Substitutions in a minibinder against a Mangrovicoccus gene transfer agent family protein

The surface this binder covers, on a gene transfer agent family protein from Mangrovicoccus, is a largely nonpolar patch of helices with charged residues at its rim. Beside it runs a loop that mixes hydrophobic, polar and charged side chains.

Target sequence: MLGVLLKTLDGAEEYRLRFTTNAMVAFEEETGTTVLSVVKVFDKGNEAEIRFATVRMLAWACLLDGRPGITQVEAGEVIDACGGVARVMPAIGEAIRAAFPEEPGGKTRGNGRRAGKKPASTGAA

Starting binder, a helical protein of 91 residues: SSVEELVDELERRLERFEENPDSIDPSPVARFLLLMLLLAPLIMRDGSPKARRRFRRAMRAATSFVKRNGLDENPEIRAAVEVMEEVLEEQ

Folding the sequences together gives this model.
């Protein structure tokens, strides 16, 4: 089962966080930027900071697969029920990581498979 | 970008907070801790052993800075520190 499970503090409810293609599109349409660009902006040493609105937007986008039609306000209520922004943030990070399992930020994972690393060898063509 | 570049940037930002009295404002500090928490799964799962050690050291240094300056009286910062301490205990 893909996704990251997030439980409310009282244990009464569970939410699945997934950055599907549709979630990434929804995030881009609402913010004018991509999920990956949020991570790469920090990677470049830019002045950009994580804002609480950005966190709510990330949570909203990755809740859509499990809760179609959830609003941004409702996503904020999910964050609160799960213990607040700080508690939810690692789960959002894991959902981002899971969406890019081979090249999170352009780094090759050391999985031992090398078939695609070199161009196909050509005969003496 | 590599995980190492993320750790480099986190270390640089922490140094700026530690060296600049104006950086003791709770709001930028809270946002910095949230950034560390967002990036923790990427660094701790995909980083080299050295990158992971550097990141854990940075998290400990940030927690110490926060407590030393009383910033953890702020509820958002206190909540972030609690989660950071849990992440550190997973090792």
């Amino acid at each position: 089962m893909l996704g990251v499970l997030l439980k409310t503090l009282d244990g009464a409810e569970e939410y699945r966080l997934r950055f599907t293609t549709n979630a990434m599109v929804a995030f881009e349409e609402e913010t004018g930027t991509t999920v990956l660009s949020v991570v790469k902006v920090f990677d470049k040493g830019n002045e950009a900071e994580i804002r609480f609105a950005t966190v709510r937007m990330l949570a909203w986008a990755c809740l859509l697969d499990g809760r179609p039609g959830i609003t941004q306000v409702e996503a904020g209520e999910v964050i609160d029920a799960c213990g607040g922004v700080a508690r939810v943030m690692p789960a959002i990070g894991e959902a981002i990581r899971a969406a890019f399992p081979e090249e999170p930020g352009g780094k090759t994972r050391g999985n031992g498979r090398r078939a695609g690393k070199k161009p196909a060898s050509t005969g003496a063509a | 970008s590599s995980v190492e570049e993320l750790v480099d940037e986190l270390e640089r930002r922490l140094e700026r907070f530690e060296e600049n009295p104006d950086s003791i404002d709770p709001s930028p500090v809270a946002r910095f801790l949230l950034l560390m928490l967002l990036l923790a799964p990427l660094i701790m799962r995909d980083g080299s052993p050295k990158a992971r050690r550097r990141f854990r050291r940075a998290m400990r240094a940030a927690t110490s800075f926060v407590k030393r300056n009383g910033l953890d009286e702020n509820p958002e910062i206190r909540a972030a520190v609690e989660v950071m301490e849990e992440v550190l205990e997973e090792q």

All structures and outcomes here are computed, and none is confirmed by experiment. Each trial makes its substitutions in the binder, always beginning from the best design so far.

Trial 1. Does R13I bring about stronger binding than that of the starting design? Prediction: no, modelled binding weakens. Arg13, in binder helix 1, hydrogen bonds to the backbone of target Asn46. An isoleucine side chain cannot donate that bond and finds no lasting partner, which probably explains the loss.

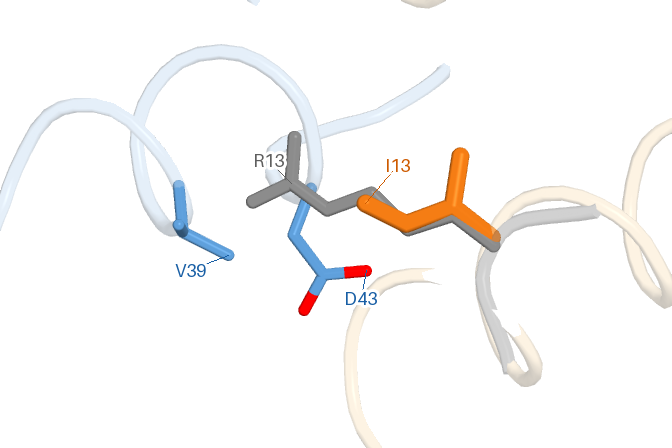
R13I with target Val39 and Asp43, the old binder overlaid on the new pose; the old side chain is gray, the new one orange and target residues blue. Dashes in these pictures mark polar contacts in a single prediction; a bond that most other predictions lack is treated as absent in the text.

Trial 2. Would L35K+L42M+E86I outcompete the starting design for the target? Prediction: no, it would plausibly lose by a wide margin. Binder Leu35 rests against target Ile50 and Leu42 against target Arg97, while Glu86 forms a salt bridge with target Arg87. The variant cannot be placed reliably. Burying a charged lysine may be costly, but the three substitutions cannot be separated.

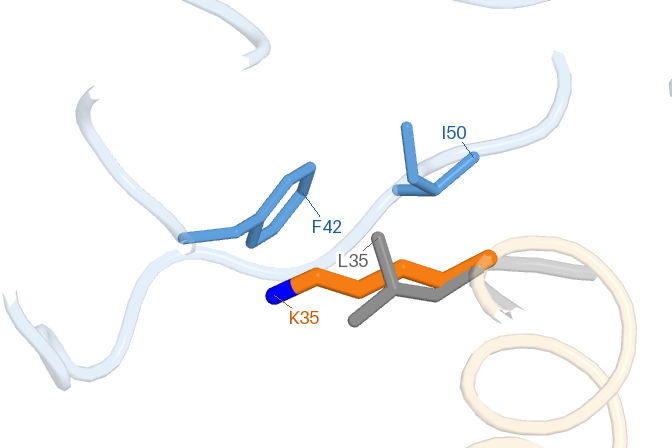
L35K with target Phe42 and Ile50, overlaid on the earlier design's pose.

Trial 3. In the model, does L6F+L35V+V83L tighten or loosen the complex? Prediction: it loosens it greatly. Originally, binder Leu6 grazes target Val39, Leu35 meets target Ile50, and Val83 fits against target Ala86, Arg87 and Pro90. No dependable arrangement emerges afterward. All three replacements are hydrophobic, which suggests that size and shape matter too.

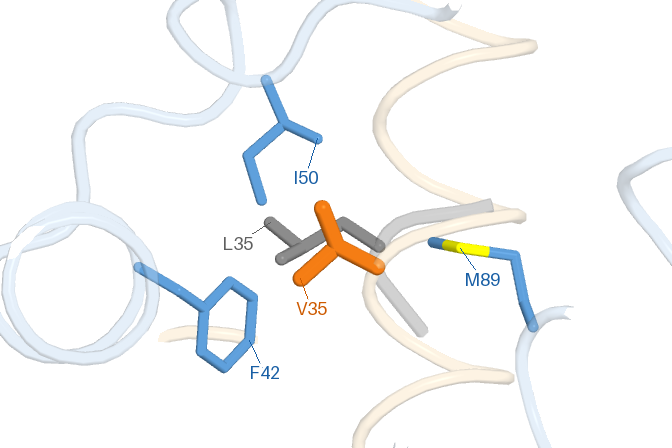
L35V with target Phe42, Ile50 and Met89.

Trial 4. Does L34V+L42Y+A80H strengthen binding? Prediction: no, computed binding is far weaker. Binder Leu34 spans target Phe52, Val85, Ala86 and Met89; the shorter valine gains target Ile50 but gives up Val85 and Ala86. Binder His80 now meets those residues and Phe52, where alanine only brushed Ala86, and Tyr42 keeps target Arg97 while adding Glu103. Poorer nonpolar packing may outweigh these additions.

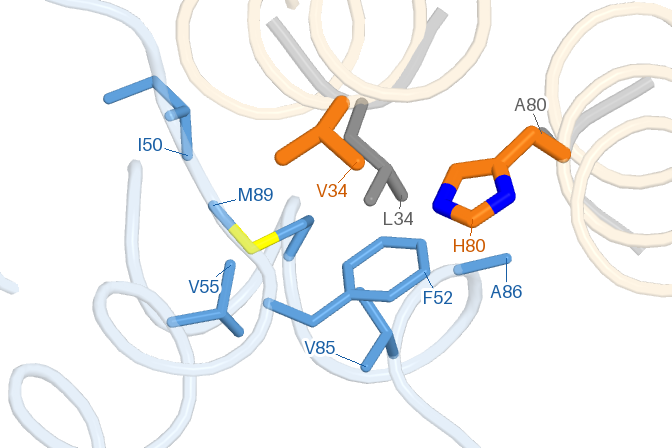
L34V+A80H with target Ile50, Phe52, Val85, Ala86 and Met89.

Trial 5. Would E5G outcompete the starting design? Prediction: yes, plausibly it would. Glu5, in binder helix 1, has no stable target partner, and glycine only skims target Asp43. Removing a negative charge near an acidic loop might help, though the contacts do not clearly explain the gain. E5G is carried forward.

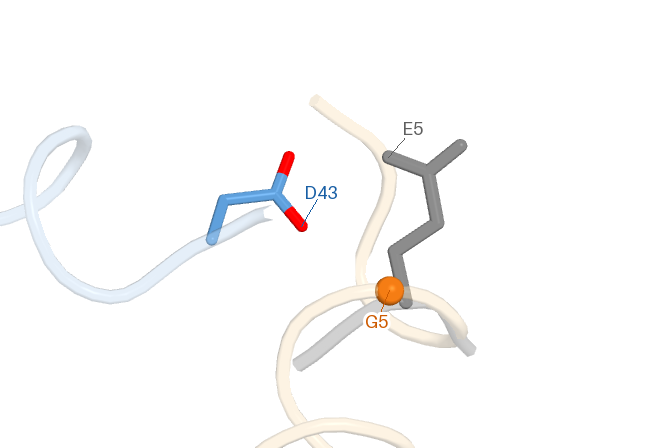
E5G with target Asp43.

Trial 6. Does L6M+A61S+E86Q tighten or loosen the modelled complex? Prediction: it tightens it. Binder Met6 lies against target Phe42, as leucine did, position 61 stays off the interface, and Gln86 trades the salt bridge with target Arg87 for a faint contact. The binder shifts, bringing its Ser2 onto target Phe42 and its Glu9 onto target Val41. Better seating of helix 1 may be responsible, but no single substitution can be credited. All three join E5G in the best design so far.

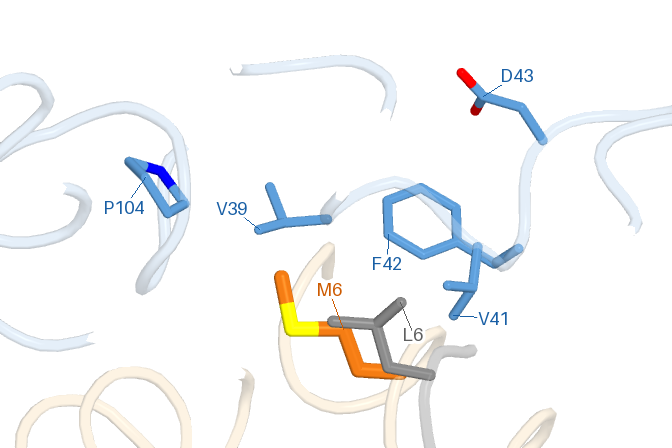
L6M with target Val39, Val41, Phe42 and Asp43.

Trial 7. Does R16K+L34M+L42S give stronger binding than the best design so far? Prediction: no, expected binding falls sharply. Binder Met34 keeps leucine's partners, while Lys16 loses a marginal contact with target Glu47. Binder Leu42 covered target Gly93 and Arg97, but serine scarcely reaches Arg97. Losing that nonpolar cover is one possible cause.

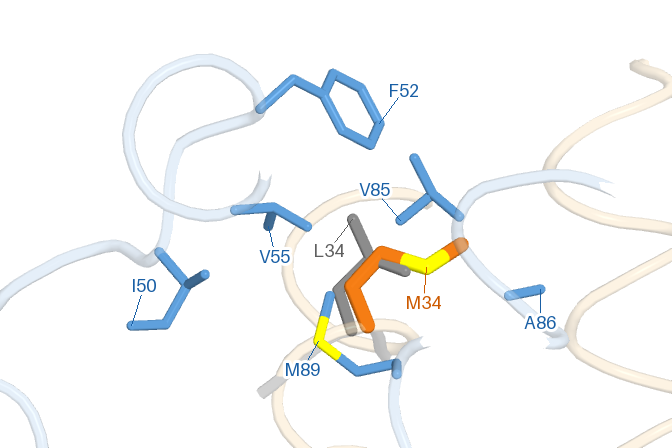
L34M with target Phe52, Val85, Ala86 and Met89.

Trial 8. Would L39R+L42D+R45L win the target from the best design so far? Prediction: no, it would likely lose. Binder position 39 exchanges packing with target Val39 for a salt bridge to target Asp43. Binder Asp42 and Leu45 still meet target Arg97, but the contact with target Gly93 and the bridge to target Glu94 disappear, and the binder moves. The new charge pair apparently fails to compensate.

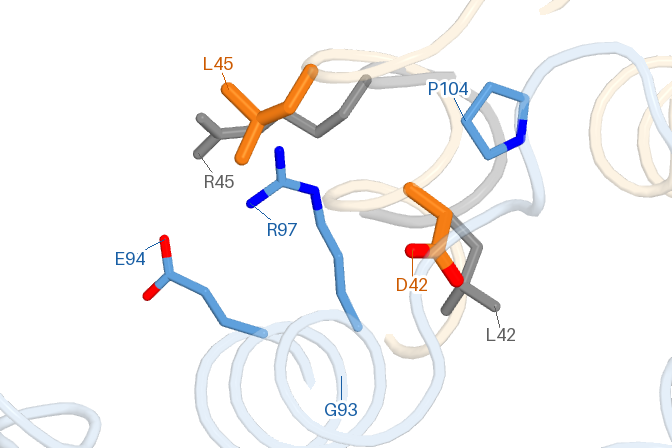
L42D+R45L with target Gly93, Glu94 and Arg97.

Trial 9. Is the computed complex tighter or looser with L34Q+L38I+L42E? Prediction: much looser. These leucines line binder helix 2, with Leu38 nestled among target Val39, Ile50, Met89 and Ile92. The variant has no trustworthy placement, so its contacts are unknown. Polar and charged groups probably suit this hydrophobic face poorly.

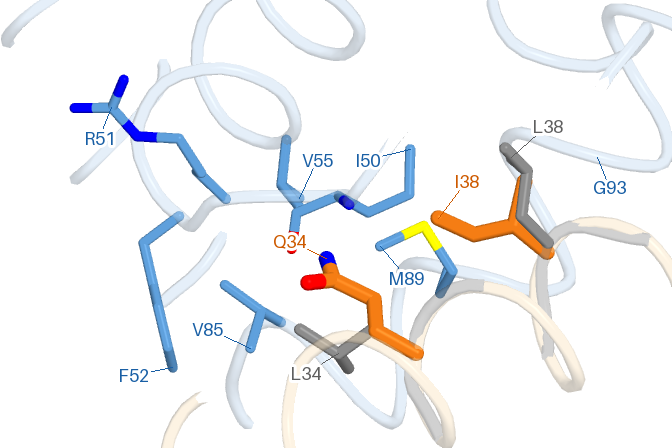
L34Q+L38I with target Ile50, Phe52, Val85 and Met89, overlaid on the earlier design's pose.

Trial 10. Does R16E+R31I+E76D bring about stronger binding? Prediction: no, modelled binding weakens greatly. Binder Arg31 lies along target Glu49, Ile50 and Arg51, pairing its charge with Glu49. Isoleucine meets target Ile50, Arg51 and Phe52 but cannot form that bridge. Binder Asp76 retains target Phe52, while Glu16 loses the light contact with target Glu47. Making the binder more negative beside an acidic loop may be the cost.

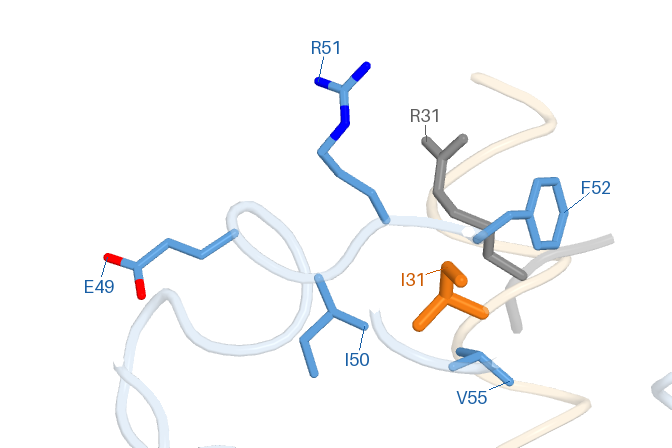
R31I with target Glu49, Ile50, Arg51 and Phe52.

Trial 11. Would V83S outcompete the best design so far? Prediction: no, it would plausibly fall far behind. In binder helix 4, valine's packing against target Ala86, Arg87 and Pro90 gives way to a hydrogen bond with the Ala86 backbone. The binder shifts, and its helix 1 loses contacts with target Val41 and Phe42. This small nonpolar contact seems to help position the whole binder.

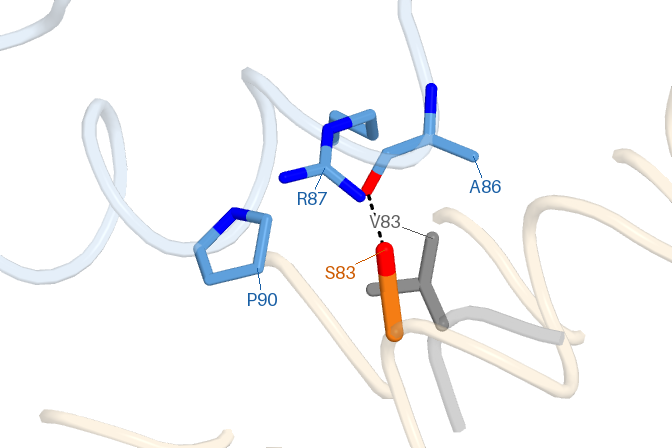
V83S with target Ala86, Arg87 and Pro90.

Trial 12. In the model, does R13N+L39V+E76K tighten or loosen the complex? Prediction: it loosens it markedly. Binder Arg13 hydrogen bonds to the backbone of target Asn46 and Ala48, whereas the shorter asparagine reaches only Ala48. Binder Val39 still meets the target's own Val39, and Lys76 still meets target Phe52. The lost reach may matter, as in trial 1, but gains and losses elsewhere leave the cause uncertain.

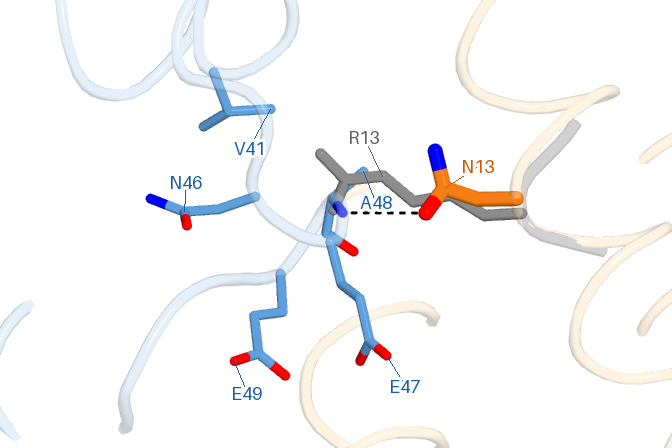
R13N with target Asn46, Glu47, Ala48 and Glu49.

Trial 13. Does M6Q strengthen binding? Prediction: no, computed binding drops steeply. Glutamine keeps methionine's contact with target Phe42 and adds a hydrogen bond to the backbone of target Val39. However, binder Ser2 leaves Phe42, and binder Asp46 no longer rests against target Arg97. Stripping water from a polar amide may cost more than the new bond repays.

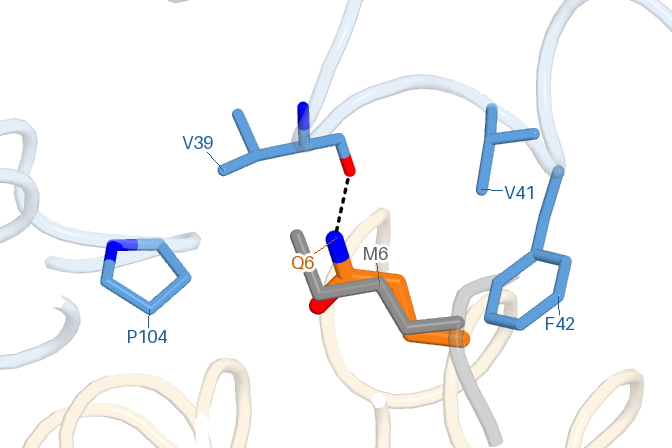
M6Q with target Val39, Val41 and Phe42.

Trial 14. Would L34A+L38M+L39Q beat the best design so far to the target? Prediction: no, it would probably lose heavily. These binder leucines cover a patch that includes target Val39, Ile50, Phe52 and Met89, and without them the model settles on no convincing complex. A gap left by alanine and the polarity of glutamine could both contribute.

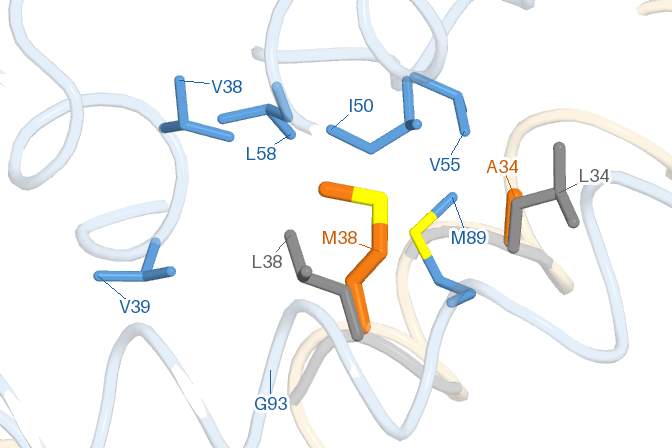
L34A+L38M with target Val39, Ile50 and Met89, overlaid on the earlier design's pose.

Trial 15. Does R12A tighten or loosen the modelled complex? Prediction: it loosens it greatly. Arg12, in binder helix 1, forms a salt bridge with target Glu47, while alanine makes no persistent contact. Since this substitution comes alone, it points to that charge pair as important.

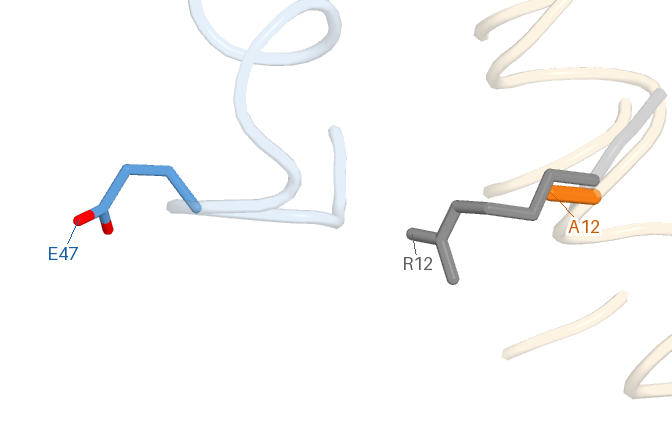
R12A with target Glu47.

Trial 16. Does G5S+L37I+L38V produce stronger binding? Prediction: no, much weaker binding is expected. Binder Gly5 just brushes target Phe42, Leu37 covers target Ala86, Met89 and Pro90, and Leu38 fills the neighbouring hydrophobic patch. The variant's position on the target is unresolved. Isoleucine and valine branch close to the backbone, which may spoil the fit or destabilize helix 2.

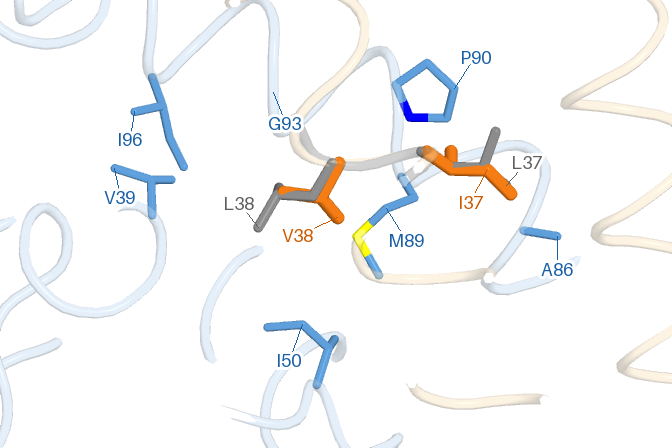
L37I+L38V with target Ile50, Ala86, Met89 and Pro90, overlaid on the earlier design's pose.

Trial 17. Would G5W outcompete the best design so far? Prediction: no, it would plausibly lose by a long way. Glycine's slight contact with target Phe42 vanishes, tryptophan finds no steady partner, and binder Ser2 also leaves Phe42. Bulk may disturb the seating of helix 1, though these contacts hardly explain so large a loss.

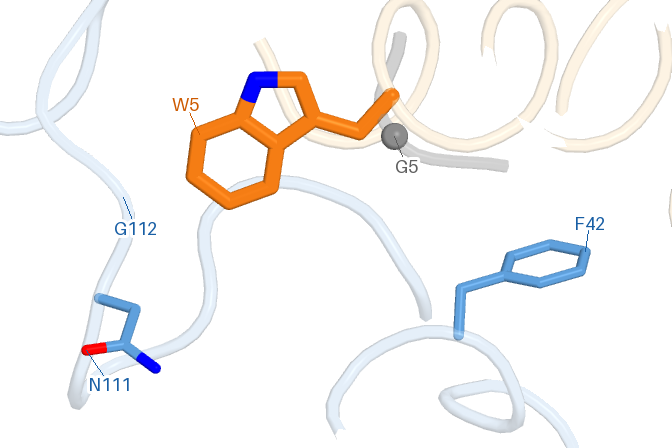
G5W with target Phe42, Asn111 and Gly112.

The best design overall comes from trial 6 and carries E5G+L6M+A61S+E86Q. It is predicted to bind better than the start, with a confidently modelled interface.

Final sequence: SSVEGMVDELERRLERFEENPDSIDPSPVARFLLLMLLLAPLIMRDGSPKARRRFRRAMRSATSFVKRNGLDENPEIRAAVEVMEQVLEEQ

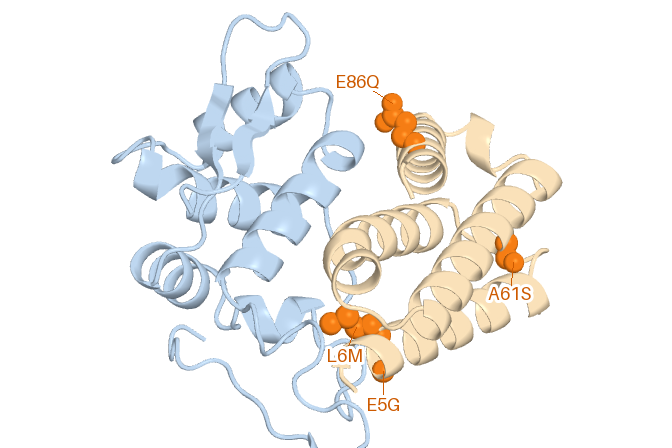
The final complex, with the target pale blue, the binder pale orange and side chains that differ from the start as orange spheres.

The predictions favor a binder whose helix 2 lays leucines 34, 35, 37, 38, 39 and 42 across the target's nonpolar patch, although these positions are tested only in combinations. Single substitutions support nonpolar side chains at binder position 83, where valine faces target Ala86 and Pro90, and at position 6, where methionine faces target Phe42. At binder position 5, glycine fares better than glutamate or tryptophan.

Along the target's loop, the predictions favor binder arginines: Arg12 for target Glu47, Arg13 for the loop backbone and, less certainly, Arg31 for target Glu49. They argue against removing these arginines, shortening the helix 2 leucines or making them polar, and putting a polar side chain at a hydrophobic contact, even when it gains a hydrogen bond.